A binder for this site on a bacterial cupin domain-containing protein has to hold on to loops. They offer a mixed surface of aromatic rings, small nonpolar side chains, charges of both signs and backbone groups that can hydrogen bond to water as readily as to a partner.

Target sequence: MKISRIWADKAGESHYEDIEVELKPSGPLGRMSEPLAVASMILRENEPGYDFDWHVAPRRQYIAMLAGLVEIQVSDGEIRTFGPGEIILVEDTTGKGHKSRSPDGKARKSIFLPLP

The starting design was a helical minibinder of 93 residues: SKELRKELIRLLLESFGDPESRKEFEELYKLHKEYPKIIDDKIAQIEFQQPLRKYLKRQGFSDDKIQELVMELQKIFEENSFEEVYLFFYKNN

Here is the predicted structure of the unmutated complex.
Amino acid sequence: MKISRIWADKAGESHYEDIEVELKPSGPLGRMSEPLAVASMILRENEPGYDFDWHVAPRRQYIAMLAGLVEIQVSDGEIRTFGPGEIILVEDTTGKGHKSRSPDGKARKSIFLPLP
Amino acid sequence: SKELRKELIRLLLESFGDPESRKEFEELYKLHKEYPKIIDDKIAQIEFQQPLRKYLKRQGFSDDKIQELVMELQKIFEENSFEEVYLFFYKNN
């Protein structure tokens, strides 16, 4: 299962990286990863058309999209769009950060999962 | 740098004097005090940058200059809480 990672290099530029999370056969339970540690779960909604200018992540965290679309640009210029069922690992806690917007002008629902 | 830090402080004082920006800073402070488990110190520090960026864009600063100033602000937040920074600029305006 592939997820997008956002990270910051030593010069303060943010980048995307593709992470492959192995899903192992688990009998009648289907295919599952090893447990991924999280400290908490935050439910979030954003109003339609809300853009958030350049910012760093407040902490290392997963974001799981439940509804709507988010477009995220990293400082090296790469842009990706995420929709329902997609997961992002956001680790650019320093540097220039990233910026996000709703590319379709609609509301978003997501889960934020800070790492320990 | 000392010069970048002085410039940032001047621009923050100006932004706290700008009615639109001041309203945004005051609302953030109110939310932080009312909902400190949701708008905690780190989130408030990040949210604080948004009215500043909007102000600087309206004043005609380039994207590169705005980013330079915001990264200097990030250094201030390494040593100070959101509330300490907010109250300093609120009281001096």

All structures and effects described here were computed, and none was confirmed by experiment.

At the start, the binder's third helix lay along the target loop from F52 to R59, while its fourth helix met target G95 and K96. Each new design was made from the best design so far, and its swaps were carried forward only if the prediction improved.

The first design combined D to E at position 40 with M to Y at position 71, and was predicted to be deleterious. The longer acid, in a binder loop, kept the salt bridge to target R59. On the fourth helix, Y71 still rested against target G95 and added a hydrogen bond to the K96 backbone, but binder I46 lost contact with target F52. That loss may have outweighed the new bond, though neither swap was tested alone.

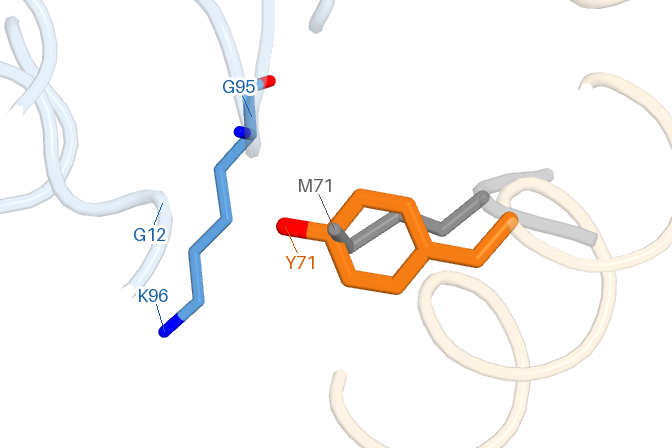
M to Y at position 71, with the old side chain in gray, the new one in orange, and target G12, G95 and K96 in blue. In every panel, a dashed line is a polar contact in that particular model; a bond that most other predictions lack is treated as absent in the text.

Swapping E to R at position 47 and D to E at position 63 was expected to enhance affinity. The contacts do not explain why. Position 47, on the third helix, traded packing against target F52 for a place near the like-charged target R44, and E63, on the fourth, brought its negative charge close to target D53. Both swaps were carried forward.

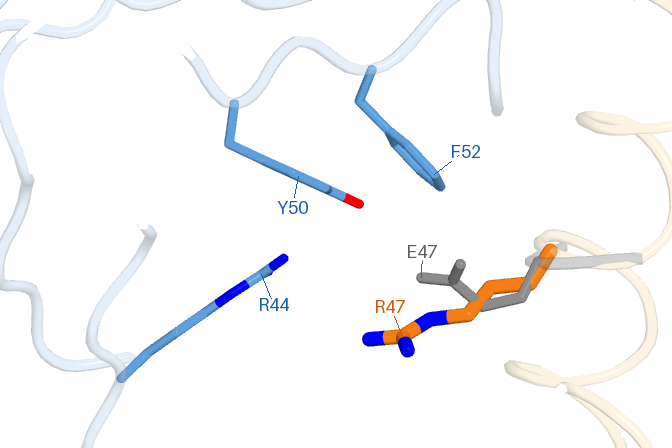
E to R at position 47, beside target R44, Y50 and F52.

With Q to H at position 50, the design was less likely to bind, by the model. From the third helix, glutamine had packed against target F52 and D53 and hydrogen bonded to the backbone of D53 and W54. Histidine only grazed the loop, and binder R53 lost its own bond to the target W54 backbone. A flexible amide can donate and accept hydrogen bonds in a geometry that the ring probably could not copy.

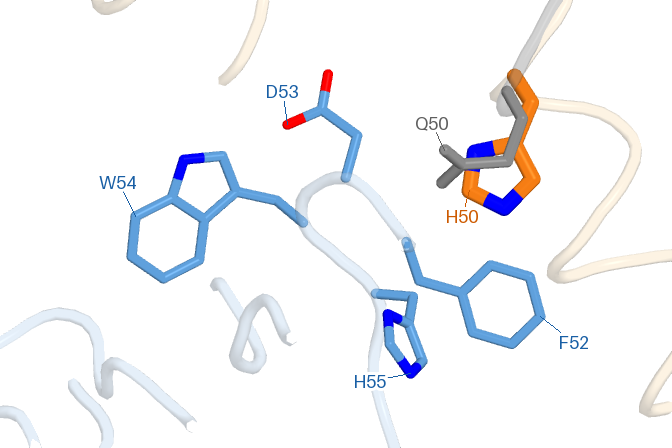
Q to H at position 50, with target F52, D53, W54 and H55.

F to Y at position 88 was predicted to be neutral. Neither ring, out on the fifth helix, made lasting contact with the target. Binder K42 slipped off target P58 at no apparent cost, and the swap was left behind.

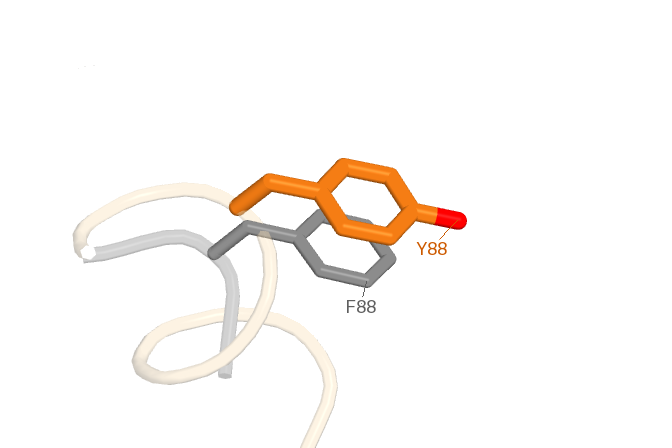
F to Y at position 88, with no target residue near enough to draw.

Pairing I to Q at position 46 with Q to K at position 50 was expected to reduce affinity sharply. On the third helix, I46 had nestled among target F52, H55, V56 and P58. Glutamine kept the first two contacts and bonded to the V56 backbone, but gave up P58. Lysine, which cannot accept a hydrogen bond when charged, retained none of Q50's contacts, so the design disturbed two central positions at once.

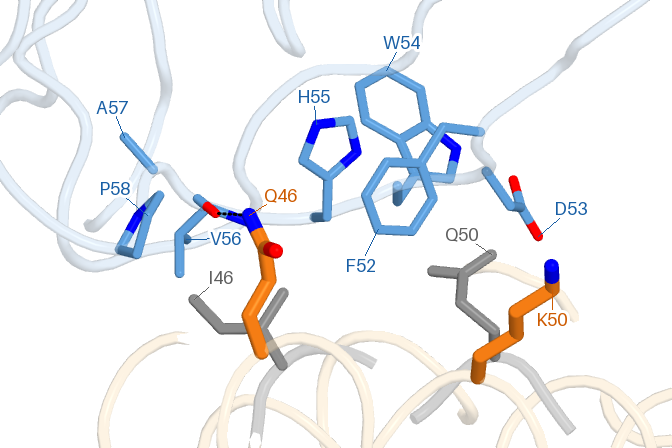
I to Q at position 46 and Q to K at position 50, along target residues F52 through P58.

The next design, Q to Y at position 50 plus K to Y at position 57, was predicted to be strongly deleterious. Y50 held on to target D53 but lost F52 and the W54 backbone. Farther along the third helix, K57's salt bridge to target D53 became a hydrogen bond from an uncharged ring. The binder also shifted on the target, perhaps to accommodate two bulky side chains.

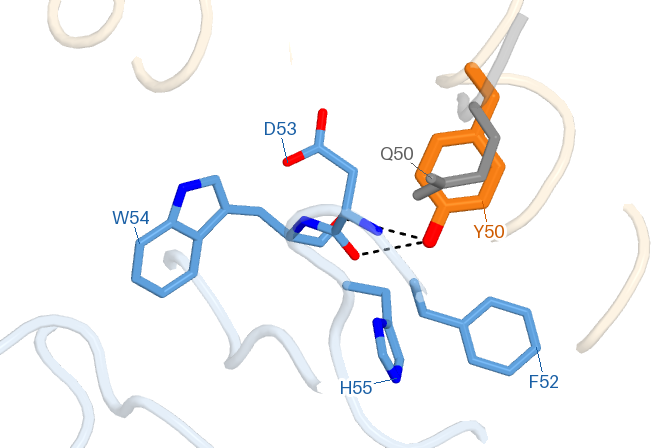
Q to Y at position 50, near target F52, D53, W54 and H55.

Affinity was expected to fall with K to Q at position 57 and Q to V at position 67. Valine preserved the fourth helix's contact with target K96. The salt bridge to target D53 again gave way to a hydrogen bond, and binder R53 stopped packing against that aspartate. This suggests that the charge at position 57 was useful, although its effect was never isolated.

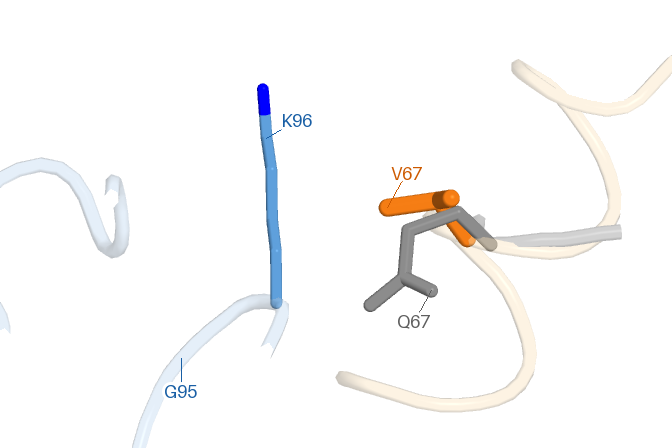
Q to V at position 67, with target G95 and K96.

I to T at position 46 made binding less likely in the model. Of isoleucine's four target partners, the smaller, more polar threonine kept only V56. Binder Q50 and R53 also lost contacts with target D53, so the bulk of I46 may have helped seat the neighboring turns of the helix.

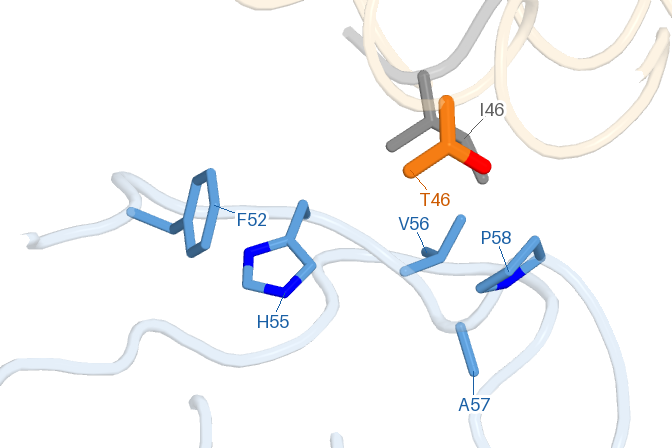
I to T at position 46, among target F52, H55, V56, A57 and P58.

A design carrying I to T at position 43 and N to Y at position 80 was predicted to be deleterious. I43, early in the third helix, had lain against the nonpolar ring of target P58, whereas threonine merely brushed P58 and R59. Position 80, in a loop, had no stable target contact in either form. Lost proline packing is the likelier cause, but the pair leaves that open.

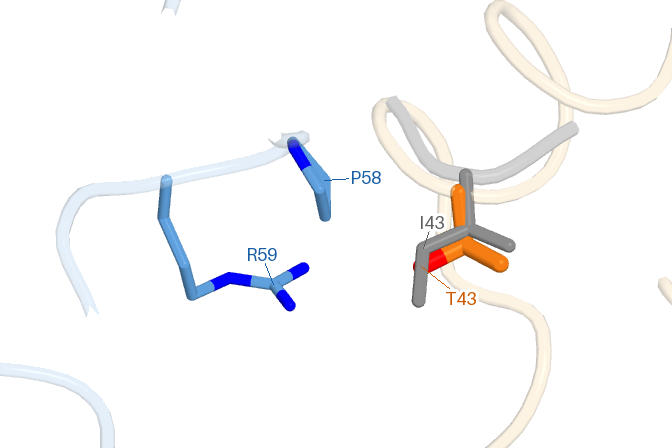
I to T at position 43, next to target P58 and R59.

Q to R at position 74 left predicted affinity about the same. In the best design so far, this fourth-helix glutamine had only a light touch on target V56 and G95. Arginine packed against V56 and bonded to the G95 backbone, while binder E63 gained a salt bridge to target K96. The extra contacts brought no clear benefit, and glutamine stayed.

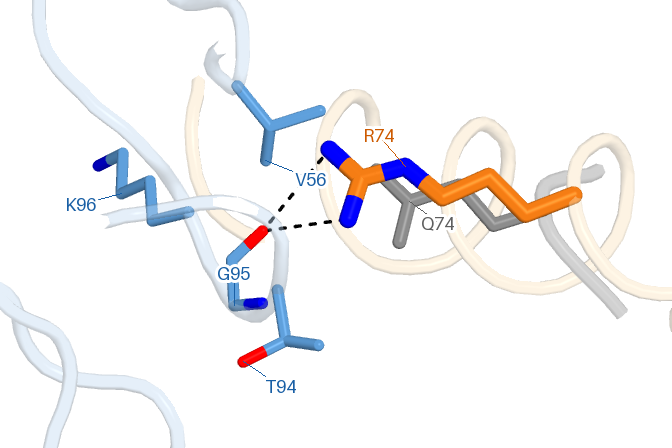
Q to R at position 74, with target V56, T94, G95 and K96.

L to F at position 52 of the binder was predicted to be beneficial. Neither residue at this third-helix position engaged the target consistently. Binder Q74 regained a hydrogen bond to the target G95 backbone, but that bond had also appeared in several poorer designs, so the contacts offer little explanation. The ring may have acted through packing within the binder, and it was kept.

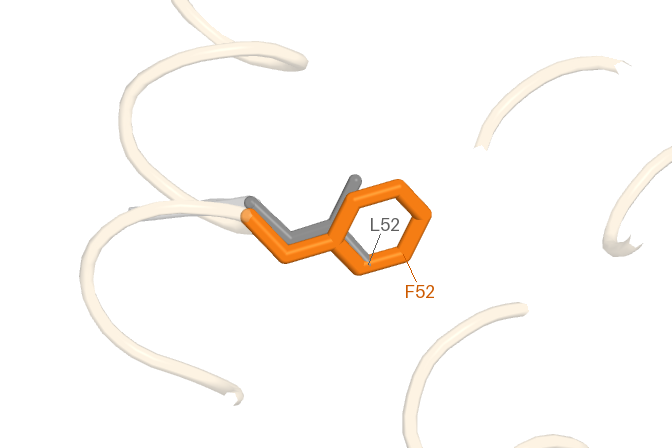
L to F at binder position 52, with no target residue close enough to show.

Changing Q to M at position 67 was expected to enhance affinity. Glutamine had packed only against target K96, and methionine reached target W54 as well. Its flexible, nonpolar side chain plausibly suited a spot between an indole ring and the hydrocarbon stem of a lysine. M67 joined the best design so far.

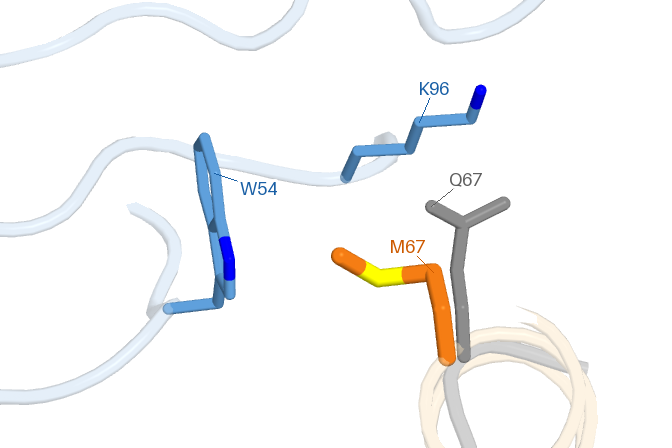
Q to M at position 67, beside target W54 and K96.

H to Y at position 32, together with M to N at position 67, gave a design less likely to bind, by the model. Position 32, on the second helix, had no settled target contact before or after. The short, polar asparagine scarcely reached target W54 and K96, and a new hydrogen bond from binder E63 to W54 apparently did not compensate.

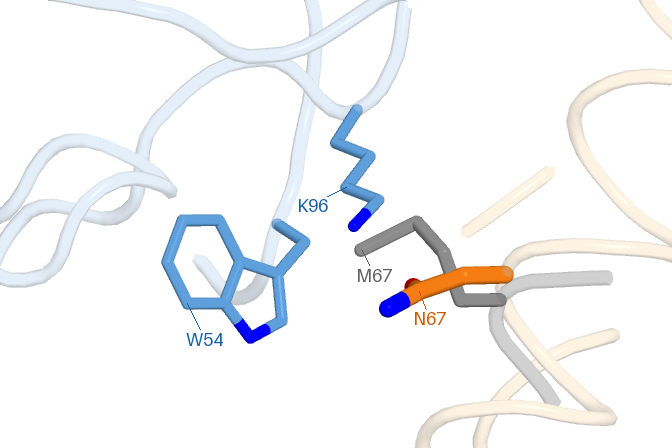
M to N at position 67, beside target W54 and K96.

M to E at position 71 was expected to reduce affinity. Methionine had covered target G95 and K96, while glutamate hardly met either and formed no salt bridge with the lysine. Nonpolar contact seems to have been worth more here than an opposite charge nearby.

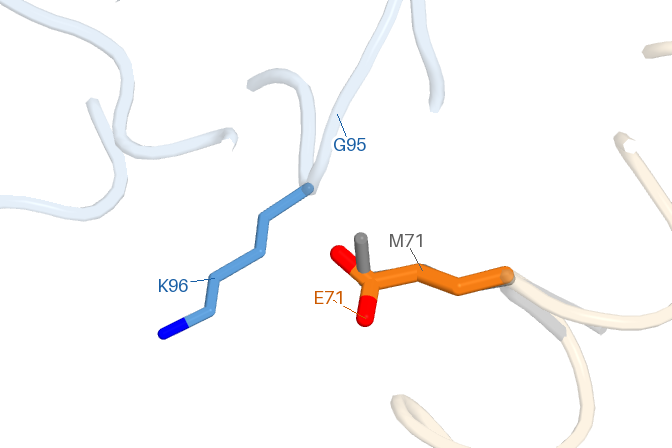
M to E at position 71, with target G95 and K96.

Combining I to Y at position 46 with Q to K at position 50 made binding far less likely in the model. Tyrosine retained target F52, H55 and P58 but missed V56. Lysine again found no stable partner in place of Q50's backbone bonds. Both designs containing K50 fared very poorly, which casts suspicion on it, although both also altered position 46.

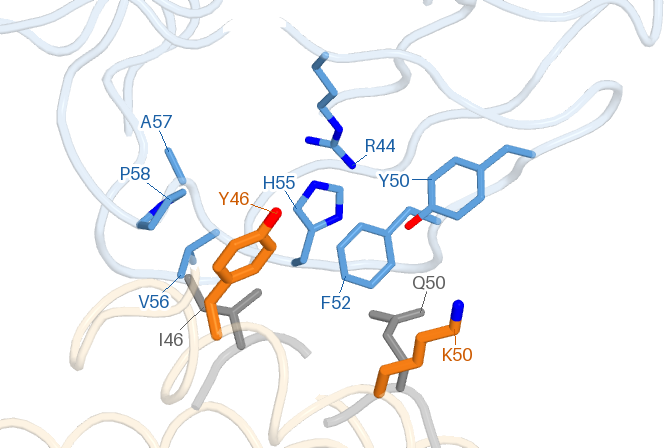
I to Y at position 46 and Q to K at position 50, with target R44, Y50, F52, H55, V56, A57 and P58.

The prediction for R to L at position 47 was neutral. Arginine by then only skimmed target F52, and leucine packed against it. Since this brought no clear gain, the position seemed to contribute little through that ring, and R47 remained.

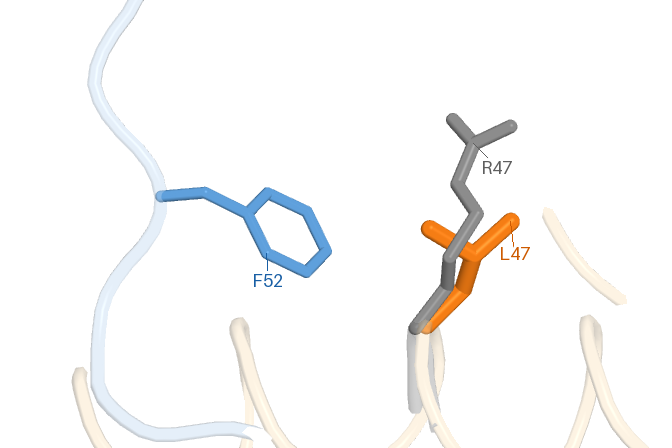
R to L at position 47, next to target F52.

On its own, Q to Y at position 50 was predicted to be deleterious. Tyrosine kept the packing and backbone bond at target D53 and added a hydrogen bond to H55, but lost F52 and the W54 backbone. Binder I46 also came away from target F52 and H55, as though the larger ring had crowded its neighbor out.

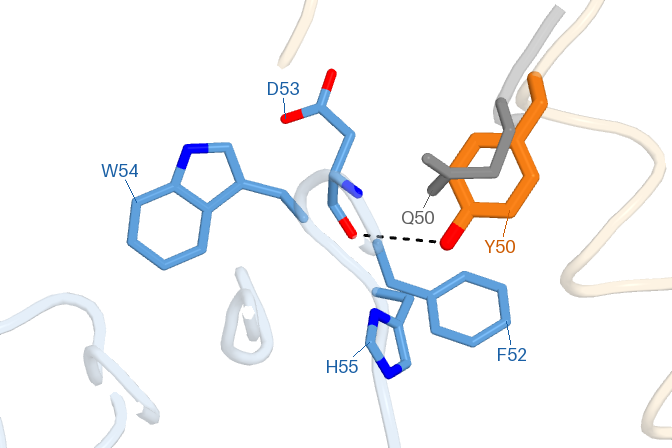
Q to Y at position 50, with target F52, D53, W54 and H55.

M to W at position 71 and Q to M at position 74 were together expected to reduce affinity. Tryptophan maintained packing against target G95 and K96 and bonded to the G95 backbone. M74, lacking an amide, lost glutamine's bond to that same glycine. Moving the bond to a bulkier donor may have been a poor trade, but the two effects cannot be separated.

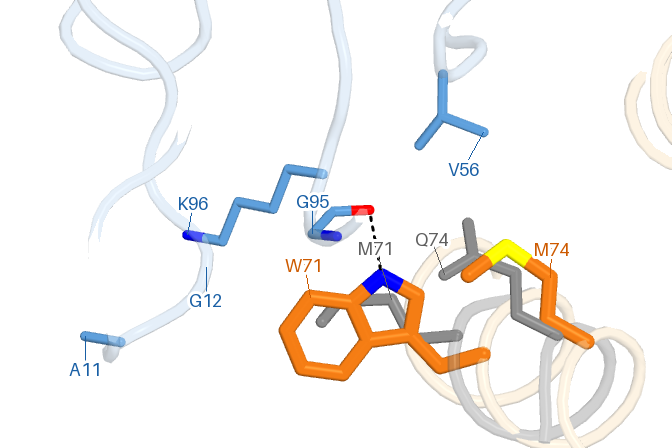
M to W at position 71 and Q to M at position 74, near target A11, G12, V56, G95 and K96.

Q to T at position 50 lowered the modelled likelihood of binding. Threonine made only glancing contact with target F52 and neither of the backbone bonds to D53 and W54. Although polar, it was probably too short to span the gap.

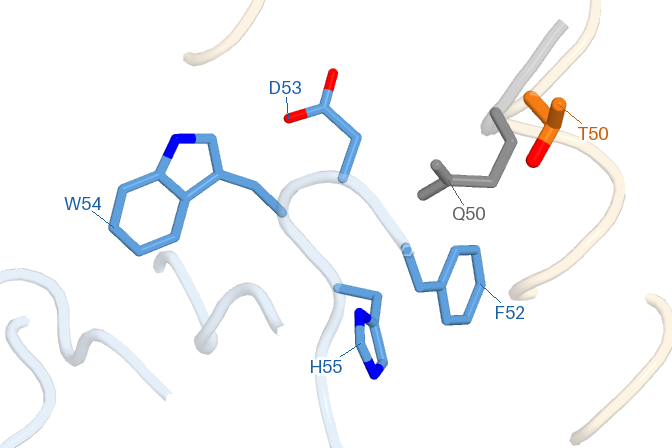
Q to T at position 50, with target F52, D53, W54 and H55.

The best design overall carried E to R at position 47, L to F at position 52, D to E at position 63 and Q to M at position 67. By the model, it was far more likely to bind than the start, and its interface was predicted with confidence.

Final sequence: SKELRKELIRLLLESFGDPESRKEFEELYKLHKEYPKIIDDKIAQIRFQQPFRKYLKRQGFSEDKIMELVMELQKIFEENSFEEVYLFFYKNN

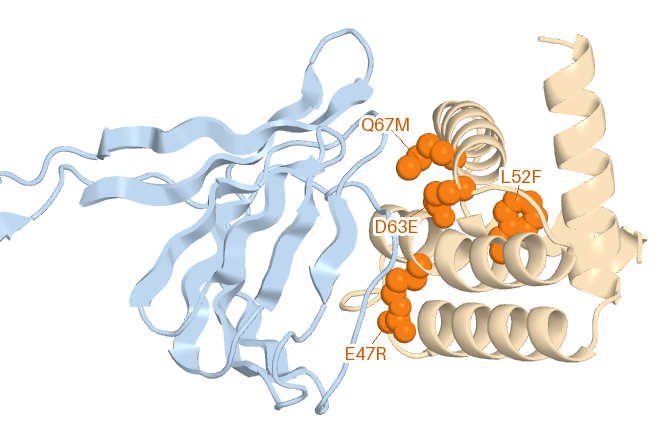
The final complex, with the target in pale blue, the binder in pale orange and the side chains that differ from the start as orange spheres.

For this target, the predictions favor a binder built around Q50 and I46. Position 50 calls for an amide long enough to bond to the backbone of target D53 and W54, and position 46 for a medium-sized nonpolar side chain that fits among target F52, H55, V56 and P58. Around them, the favored design has I43 against target P58, R53 bonded to the target W54 backbone, and salt bridges from K57 to target D53 and from D40 to target R59. On the fourth helix, the predictions favor methionine at position 67 to span target W54 and K96, methionine at 71 to cover target G95 and K96, and possibly a hydrogen bond donor at 74. Binder position 47 appears tolerant, and phenylalanine is preferred to leucine at binder position 52 for reasons the contacts leave unclear.

The predictions argue against rings, lysine or a short side chain at position 50, against shorter or more polar residues at the nonpolar contacts, and against giving up existing packing to gain a hydrogen bond.